Q: An arginine on a helix of the Enterococcus bacteriocin immunity protein sits where a nanobody's CDR1 and CDR3 meet it.
The target sequence is: MEDKKEKLFDLIANAYNSKSYNNVEVKEGFLQDAKKIREDKPYPEIIISVYKHLSKLKAEERININEIKYLMEFIKEDYTKLSAKELRKYDIGHGAMSMPYIF
The starting nanobody is: QVQLVESGGGLVQAGGSLRLSCTASGYNYKMTIAAWYRQAPGKERELVAAISSSGNAMYADSVKGRFTISRDNTKNTVSLQMDSLKPEDTAVYYCNALFRNLANGETRDFWGQGTQVTVSS

Predicted structure:
Amino acid sequence: MEDKKEKLFDLIANAYNSKSYNNVEVKEGFLQDAKKIREDKPYPEIIISVYKHLSKLKAEERININEIKYLMEFIKEDYTKLSAKELRKYDIGHGAMSMPYIF
Amino acid sequence: QVQLVESGGGLVQAGGSLRLSCTASGYNYKMTIAAWYRQAPGKERELVAAISSSGNAMYADSVKGRFTISRDNTKNTVSLQMDSLKPEDTAVYYCNALFRNLANGETRDFWGQGTQVTVSS
């Protein structure tokens, strides 16, 4: 779990620093996701938050931008394995649960 | 046990530069993600910059282009170069890092004591 958080931080940083898209809301979201890692929040909380920010990108951005694709691929298996209990516990405001499936 | 020791704060005129340094000591730990936070009087503590063990950095928008975070993994040192300082950068700056215990793989969050940075107009 600890190794995953450091790798996830690197992938979030690459997505945040990418010059291939210019979505201020999503980039601020990634900064907050990195902050969650820094504060050692539970891994399910972090990947649910990352999913919510990825869901706000345009579909072509998710398909065509390498930094975004790598981040999506990293969290895909762990996100899809989240239980309904974990989703309810960590998806404050139910934003991620109401978003379209992006994988 | 890990200790973080900060240095480099002080008083500087607007437009000036300061470099903060933070050195971690402790055996059997690896510093993973390191960061600088700041807290101005009456405000919440905010993230300024963070850096991973591989050197990837993230910056708050308010400091991007003016501040540079860096690290030396062999000396367990993280630094913040602060250029083009503004009065609104006045705050107590805190070094913060996650450390992985090499014996059991668990991470622990550690904070420095803080160092005052004051930027006069």
What surrounds that arginine?

A: It is target Arg38, numbering each chain sequentially rather than by an antibody scheme. Nearby lie Phe9, a largely nonpolar patch that includes Tyr16, and the acidic Asp3, Glu6 and Asp10. All structures and binding changes here are computed, not measured. Each variant is compared with the reference, the best design so far.

Q: What does I33S+S52T do to affinity?

A: Predicted affinity decreases. In the reference, binder Ile33 rests against target Phe9 and Arg38, while binder Ser52 touches Phe9 and hydrogen-bonds to Asp10. The edits remove nonpolar bulk from CDR1 and add a methyl branch in CDR2, but the variant has no reliable placement, and neither edit can be singled out.

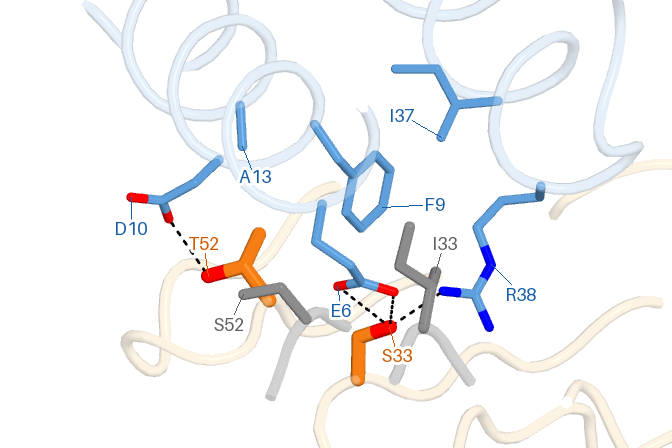
I33S+S52T is shown near target Phe9, Asp10 and Arg38, with old side chains gray, new ones orange and target residues blue. The close-ups each come from a single predicted structure, whose polar contacts are dashed; the text counts only contacts that most of the models share.

Q: Does I33L enhance binding?

A: No, it reduces predicted binding. Leucine is as nonpolar as isoleucine but branches farther from the backbone, so it may fit less well against target Phe9 and Arg38. The modelled complex is too uncertain to confirm that.

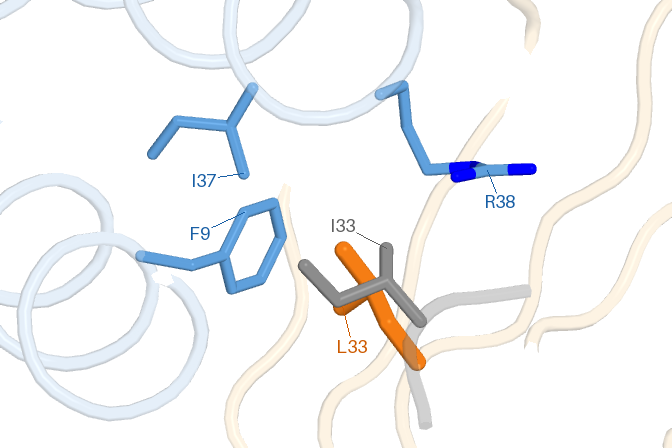
I33L is shown with target Phe9, Ile37 and Arg38.

Q: After I33S+L98R, does the binder attach better?

A: Yes, it is predicted to attach better, and this becomes the reference. Binder Ile33 and CDR3's Leu98 both lean on target Arg38 beforehand. Now Ser33 hydrogen-bonds to it, while binder Arg98 bonds to the backbone of target Ile37 and Arg38 and forms a salt bridge with Asp40. These polar contacts plausibly outweigh the repulsion between neighbouring arginines, though the credit belongs to the pair.

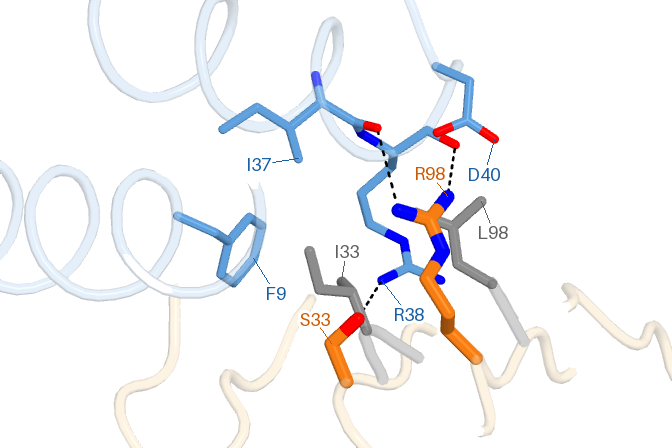
I33S+L98R is shown with target Phe9, Ile37, Arg38 and Asp40.

Q: Is A34Q+S52F beneficial, detrimental or neutral?

A: Strongly detrimental in the prediction. Binder Ala34 only grazes target Arg38, but binder Ser52 fits against Phe9 and Asp10. Phenylalanine cannot keep serine's hydrogen bond to Asp10 and may crowd the site. No dependable structure emerges to separate the edits.

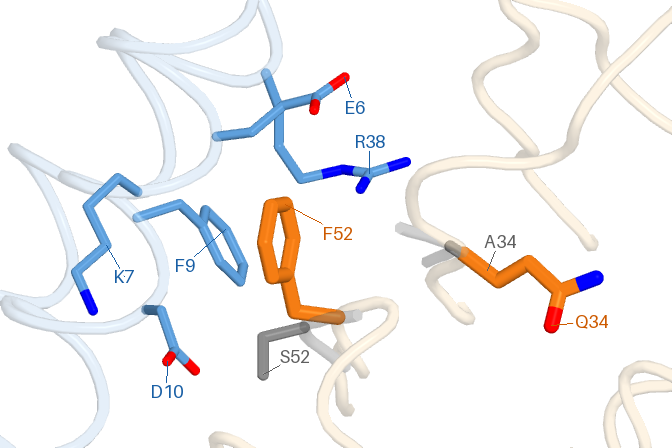
A34Q+S52F is shown with target Phe9, Asp10 and Arg38.

Q: Would M58G be a step backward?

A: Yes, predicted binding worsens sharply. Binder Met58, in CDR2, nestles among target Ile12, Ala13, Tyr16, Leu31 and Ala34. Glycine presumably leaves that nonpolar patch unfilled and loosens the backbone, although the variant cannot be placed with confidence.

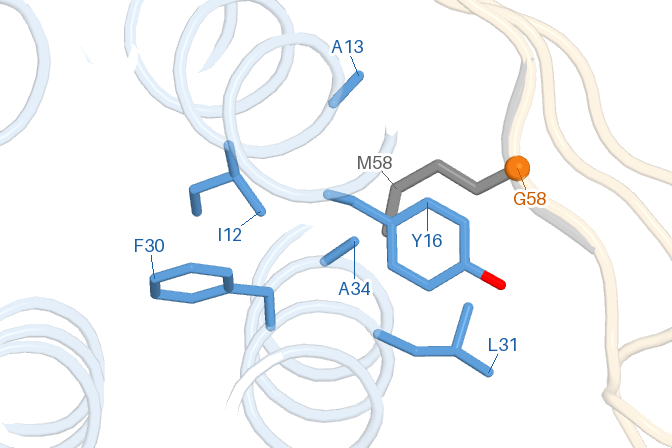
M58G is laid onto the reference pose beside target Ile12, Tyr16 and Leu31.

Q: How does A34W affect affinity?

A: Computed affinity falls steeply. Like the alanine, binder Trp34 hardly reaches target Arg38. Elsewhere, binder Arg98 loses its salt bridge to Asp40 and Ser52 its packing on Asp10, while new hydrogen bonds reach target Tyr16 and Asn17. The large ring may disturb the nanobody's own structure, but its direct contacts do not explain the drop.

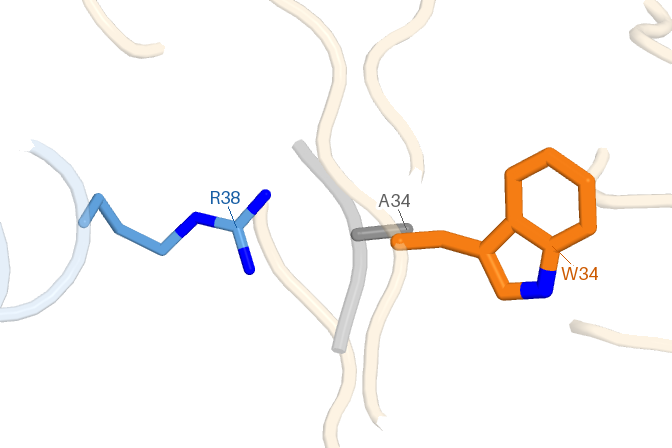
A34W is shown with target Arg38.

Q: Does M58N+R98L improve binding?

A: No, predicted binding is much weaker, with no trustworthy pose. A short polar amide replaces methionine at the target's nonpolar patch, and leucine cannot reproduce binder Arg98's bonds to target Asp40 and the nearby backbone. Either loss could matter.

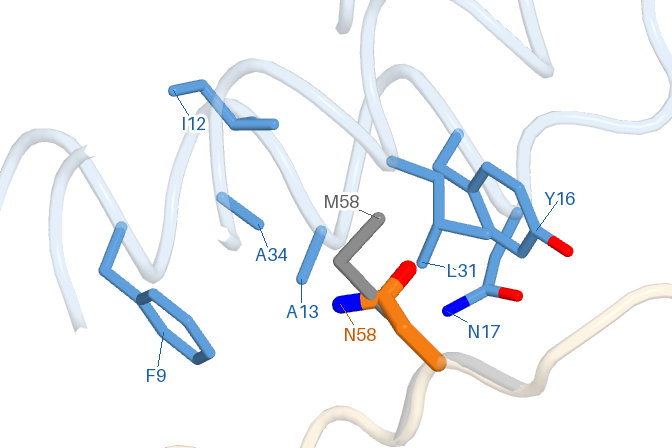
M58N is laid onto the reference pose near target Phe9, Tyr16 and Leu31.

Q: Can you say whether S33I+M58N attaches better?

A: It is predicted to attach far less well, and its placement is unresolved. Isoleucine gives up binder Ser33's hydrogen bond to target Arg38, and asparagine again replaces the well-packed Met58. That shared edit is a suspect, though neither pair isolates it.

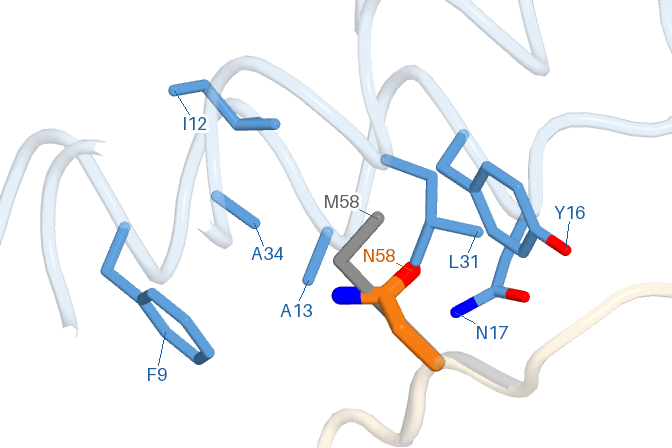
M58N is overlaid on the reference pose among target Ile12, Ala13, Tyr16 and Ala34.

Q: Which label fits S33P+S52T+M58N+R98L: beneficial, detrimental or neutral?

A: Detrimental, by a large predicted margin. The binder loses the side chains that bond to target Arg38 and Asp40 and the methionine that covers Tyr16, while gaining a branch beside Asp10. Without a reliable complex, the cost cannot be divided among these edits.

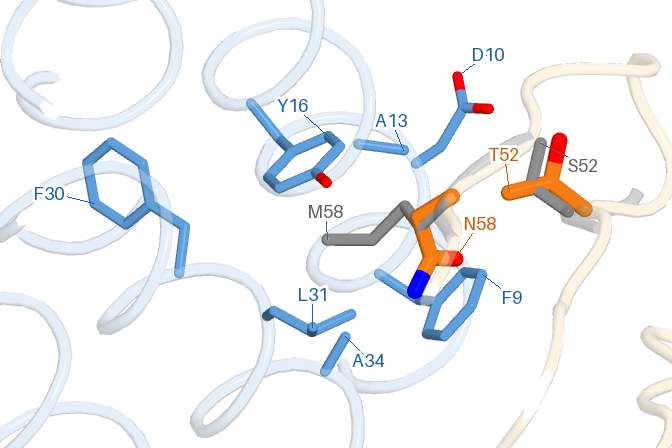
M58N and S52T are laid onto the reference pose near target Phe9, Asp10 and Tyr16.

Q: Would S53R set the binder back?

A: No, it is a predicted step forward and joins the reference. Binder Ser53 in CDR2 hydrogen-bonds to target Glu6, whereas Arg53 forms a salt bridge with Asp3 and lies against Asp10. Binder Thr32 and Ser33 now bond to Glu6, and Ser33 touches Phe9. A long, positive side chain seems to suit this acidic stretch, even though binder Arg98 and Arg100 lose salt bridges to Asp40 and Glu6, respectively.

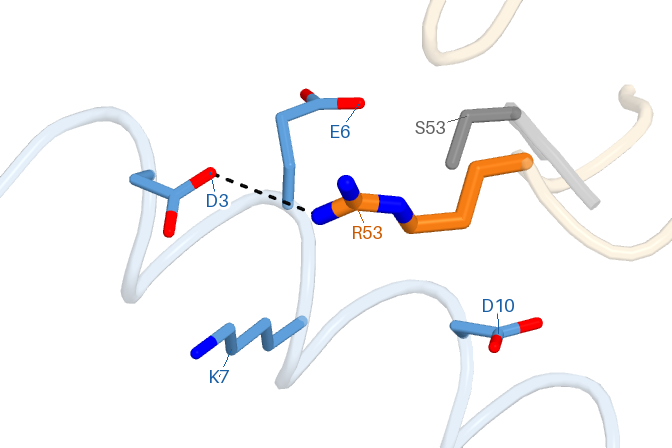
S53R is shown with target Asp3, Glu6, Lys7 and Asp10.

Q: Evaluate the effect of I51V+S52T+Y59H+R98I on affinity.

A: Predicted affinity decreases. Binder Val51, Thr52 and His59 keep the contacts of the residues they replace. Ile98 rests on target Met1 and Arg38, giving up arginine's current salt bridge to Glu6 and its bonds to the backbone of Ile37 and Arg38. That is a plausible cause, though the other edits may contribute.

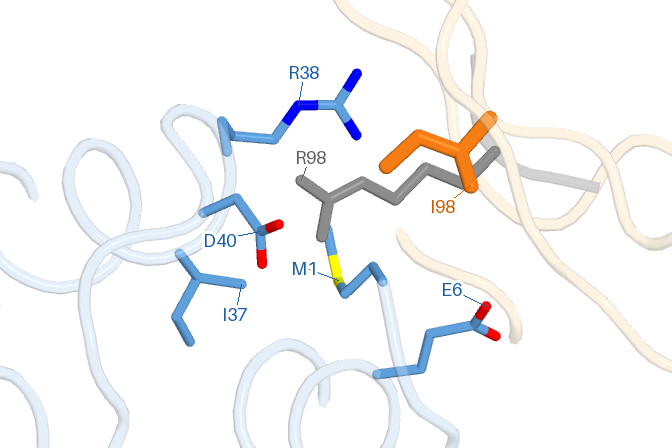
R98I is shown with target Met1, Glu6, Ile37 and Arg38.

Q: Does T107S enhance binding?

A: Yes, it enhances predicted binding and is carried forward. Binder Thr107 in CDR3 only brushes target Glu2 and Glu6, and serine, a methyl group smaller, only brushes Asp3. The salt bridge to Asp3 passes from binder Arg53 to Arg98, and Met58 loses contact with target Leu31. These shifts do not clearly explain the gain.

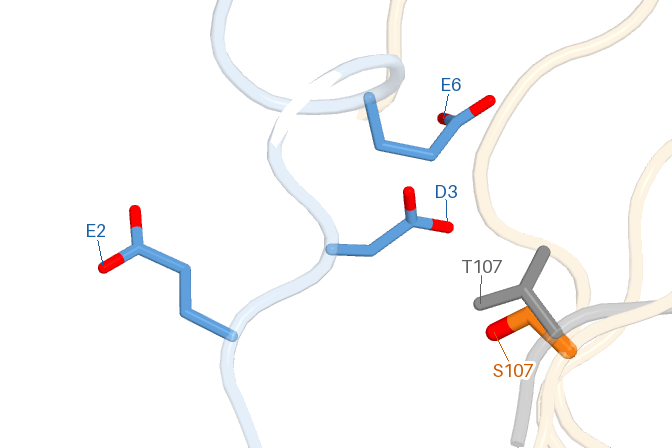
T107S is shown with target Glu2, Asp3 and Glu6.

Q: With N28D+M31Q+N104S+D109N, does the binder attach better than before?

A: Yes, modelled attachment improves, making this the reference. Binder positions 28 and 31 have no lasting target contact before or after, and Ser104 just skims target Met1. Binder Asp109 scarcely meets Arg38, but Asn109 hydrogen-bonds to target Asp40 and the backbone of Ile37 and Arg38. A neutral amide can donate hydrogen bonds and avoids repelling Asp40, which may explain the gain, although that edit is not tested alone.

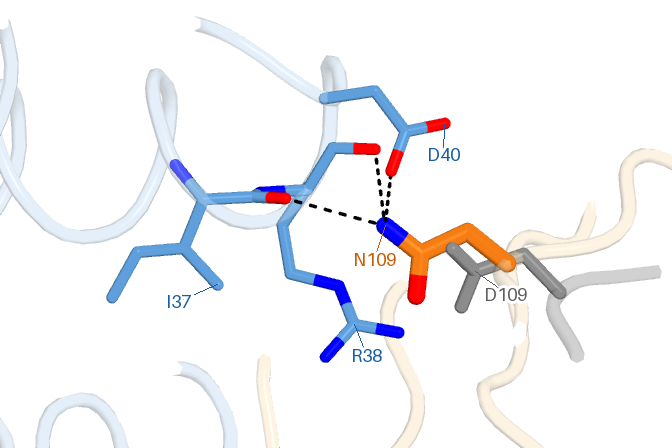
D109N is shown with target Ile37, Arg38 and Asp40.

Q: Choose a label for M58N alone: beneficial, detrimental or neutral.

A: Detrimental, and heavily so in the prediction. Binder Met58 here covers target Phe9, Ala13, Tyr16, Leu31 and Ala34, and this edit alone leaves no convincing pose. Asparagine is probably too short and polar for that surface, which fits the poor result with glycine.

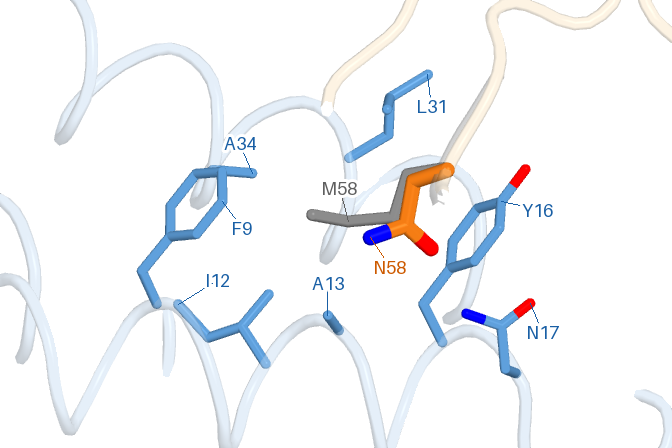
M58N is set on the reference pose beside target Phe9, Ala13, Tyr16 and Leu31.

Q: Would S33I+R53S+M58Q+N109D be a step backward?

A: Yes, expected binding is far worse, and the new contacts are uncertain. Binder positions 33, 53 and 109 revert to their starting residues, removing side chains that engage target Glu6, Lys7, Arg38 and Asp40. Glutamine approaches methionine's length but brings an amide to the nonpolar patch. Its own share of the loss is unknown.

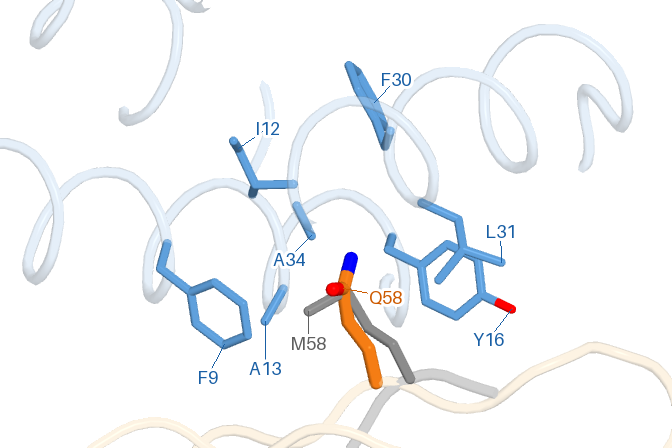
M58Q is shown with target Phe9, Tyr16, Leu31 and Ala34.

Q: What effect does A35Q have on affinity?

A: Predicted affinity decreases greatly. Binder Ala35 sits against target Arg38, and glutamine keeps that contact and adds a hydrogen bond. However, binder Tyr37 comes away from target Lys35 and Arg38, and binder Ser33 loses its backbone bond to Glu6. The longer side chain seems to gain its bond by displacing its neighbours.

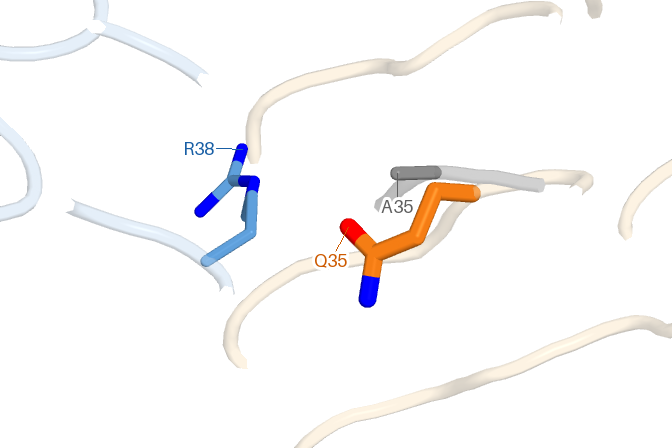
A35Q is shown with target Arg38.

Q: Does R53Q+A97Y strengthen binding?

A: No, computed binding weakens. Binder Arg53 lies along target Glu6 and Lys7, while Gln53 keeps only Glu6. Binder position 97 has little contact with Arg38 either way. Losing positive charge near the acidic stretch or adding tyrosine's bulk could be responsible, despite new CDR3 contacts with target Met1, Lys5 and Arg38.

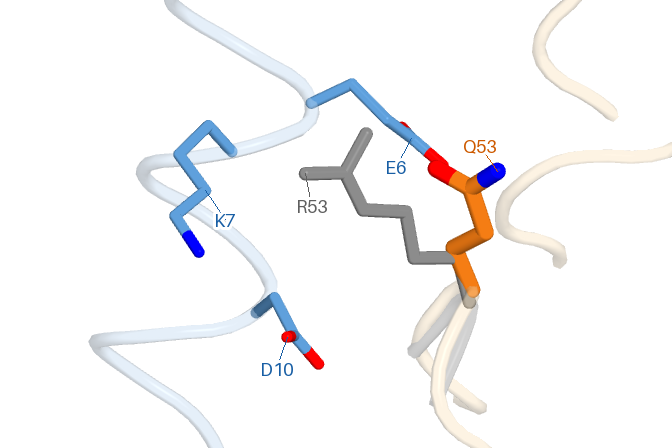
R53Q is shown with target Glu6, Lys7 and Asp10.

Q: Which design is best overall?

A: The one carrying N28D+M31Q+I33S+S53R+L98R+N104S+T107S+D109N, which is predicted to bind far better than the start, with a confidently modelled interface.
Its sequence is: QVQLVESGGGLVQAGGSLRLSCTASGYDYKQTSAAWYRQAPGKERELVAAISRSGNAMYADSVKGRFTISRDNTKNTVSLQMDSLKPEDTAVYYCNARFRNLASGESRNFWGQGTQVTVSS

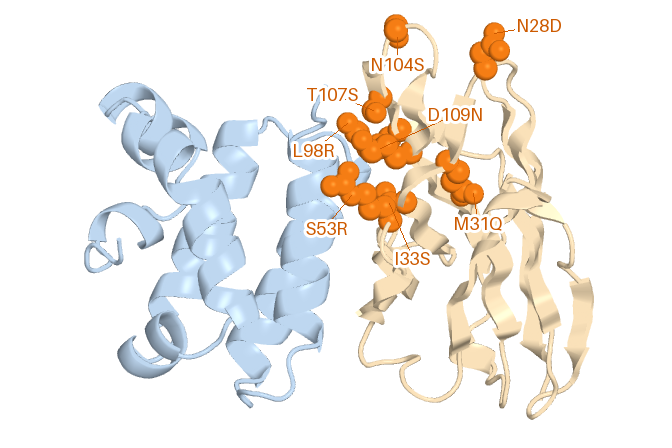
The whole final complex shows the target in pale blue and the binder in pale orange, with side chains that differ from the start as orange spheres.

Q: What does this target want from a binder?

A: The predictions favor a nonpolar anchor amid polar contacts. Binder Met58 fills the patch around target Phe9, Tyr16 and Leu31. Binder Arg53 and Arg98 face the acidic stretch around Asp3 and Glu6, while the small hydroxyl side chains of Thr32, Ser33, Ser52, Ser54 and Ser107 bond to target Glu6, Asp10 or Asp3. Around target Arg38, they favor a small Ala35 on the binder, packing from framework Tyr37, and the neutral amides of Asn96 and Asn109. Several of these preferences rest on grouped edits or on contacts alone.

The predictions argue against glycine or a polar amide at binder position 58, and against bulk at binder positions 34 and 35. Less certainly, they also disfavor enlarging Ser52 or making position 98 nonpolar.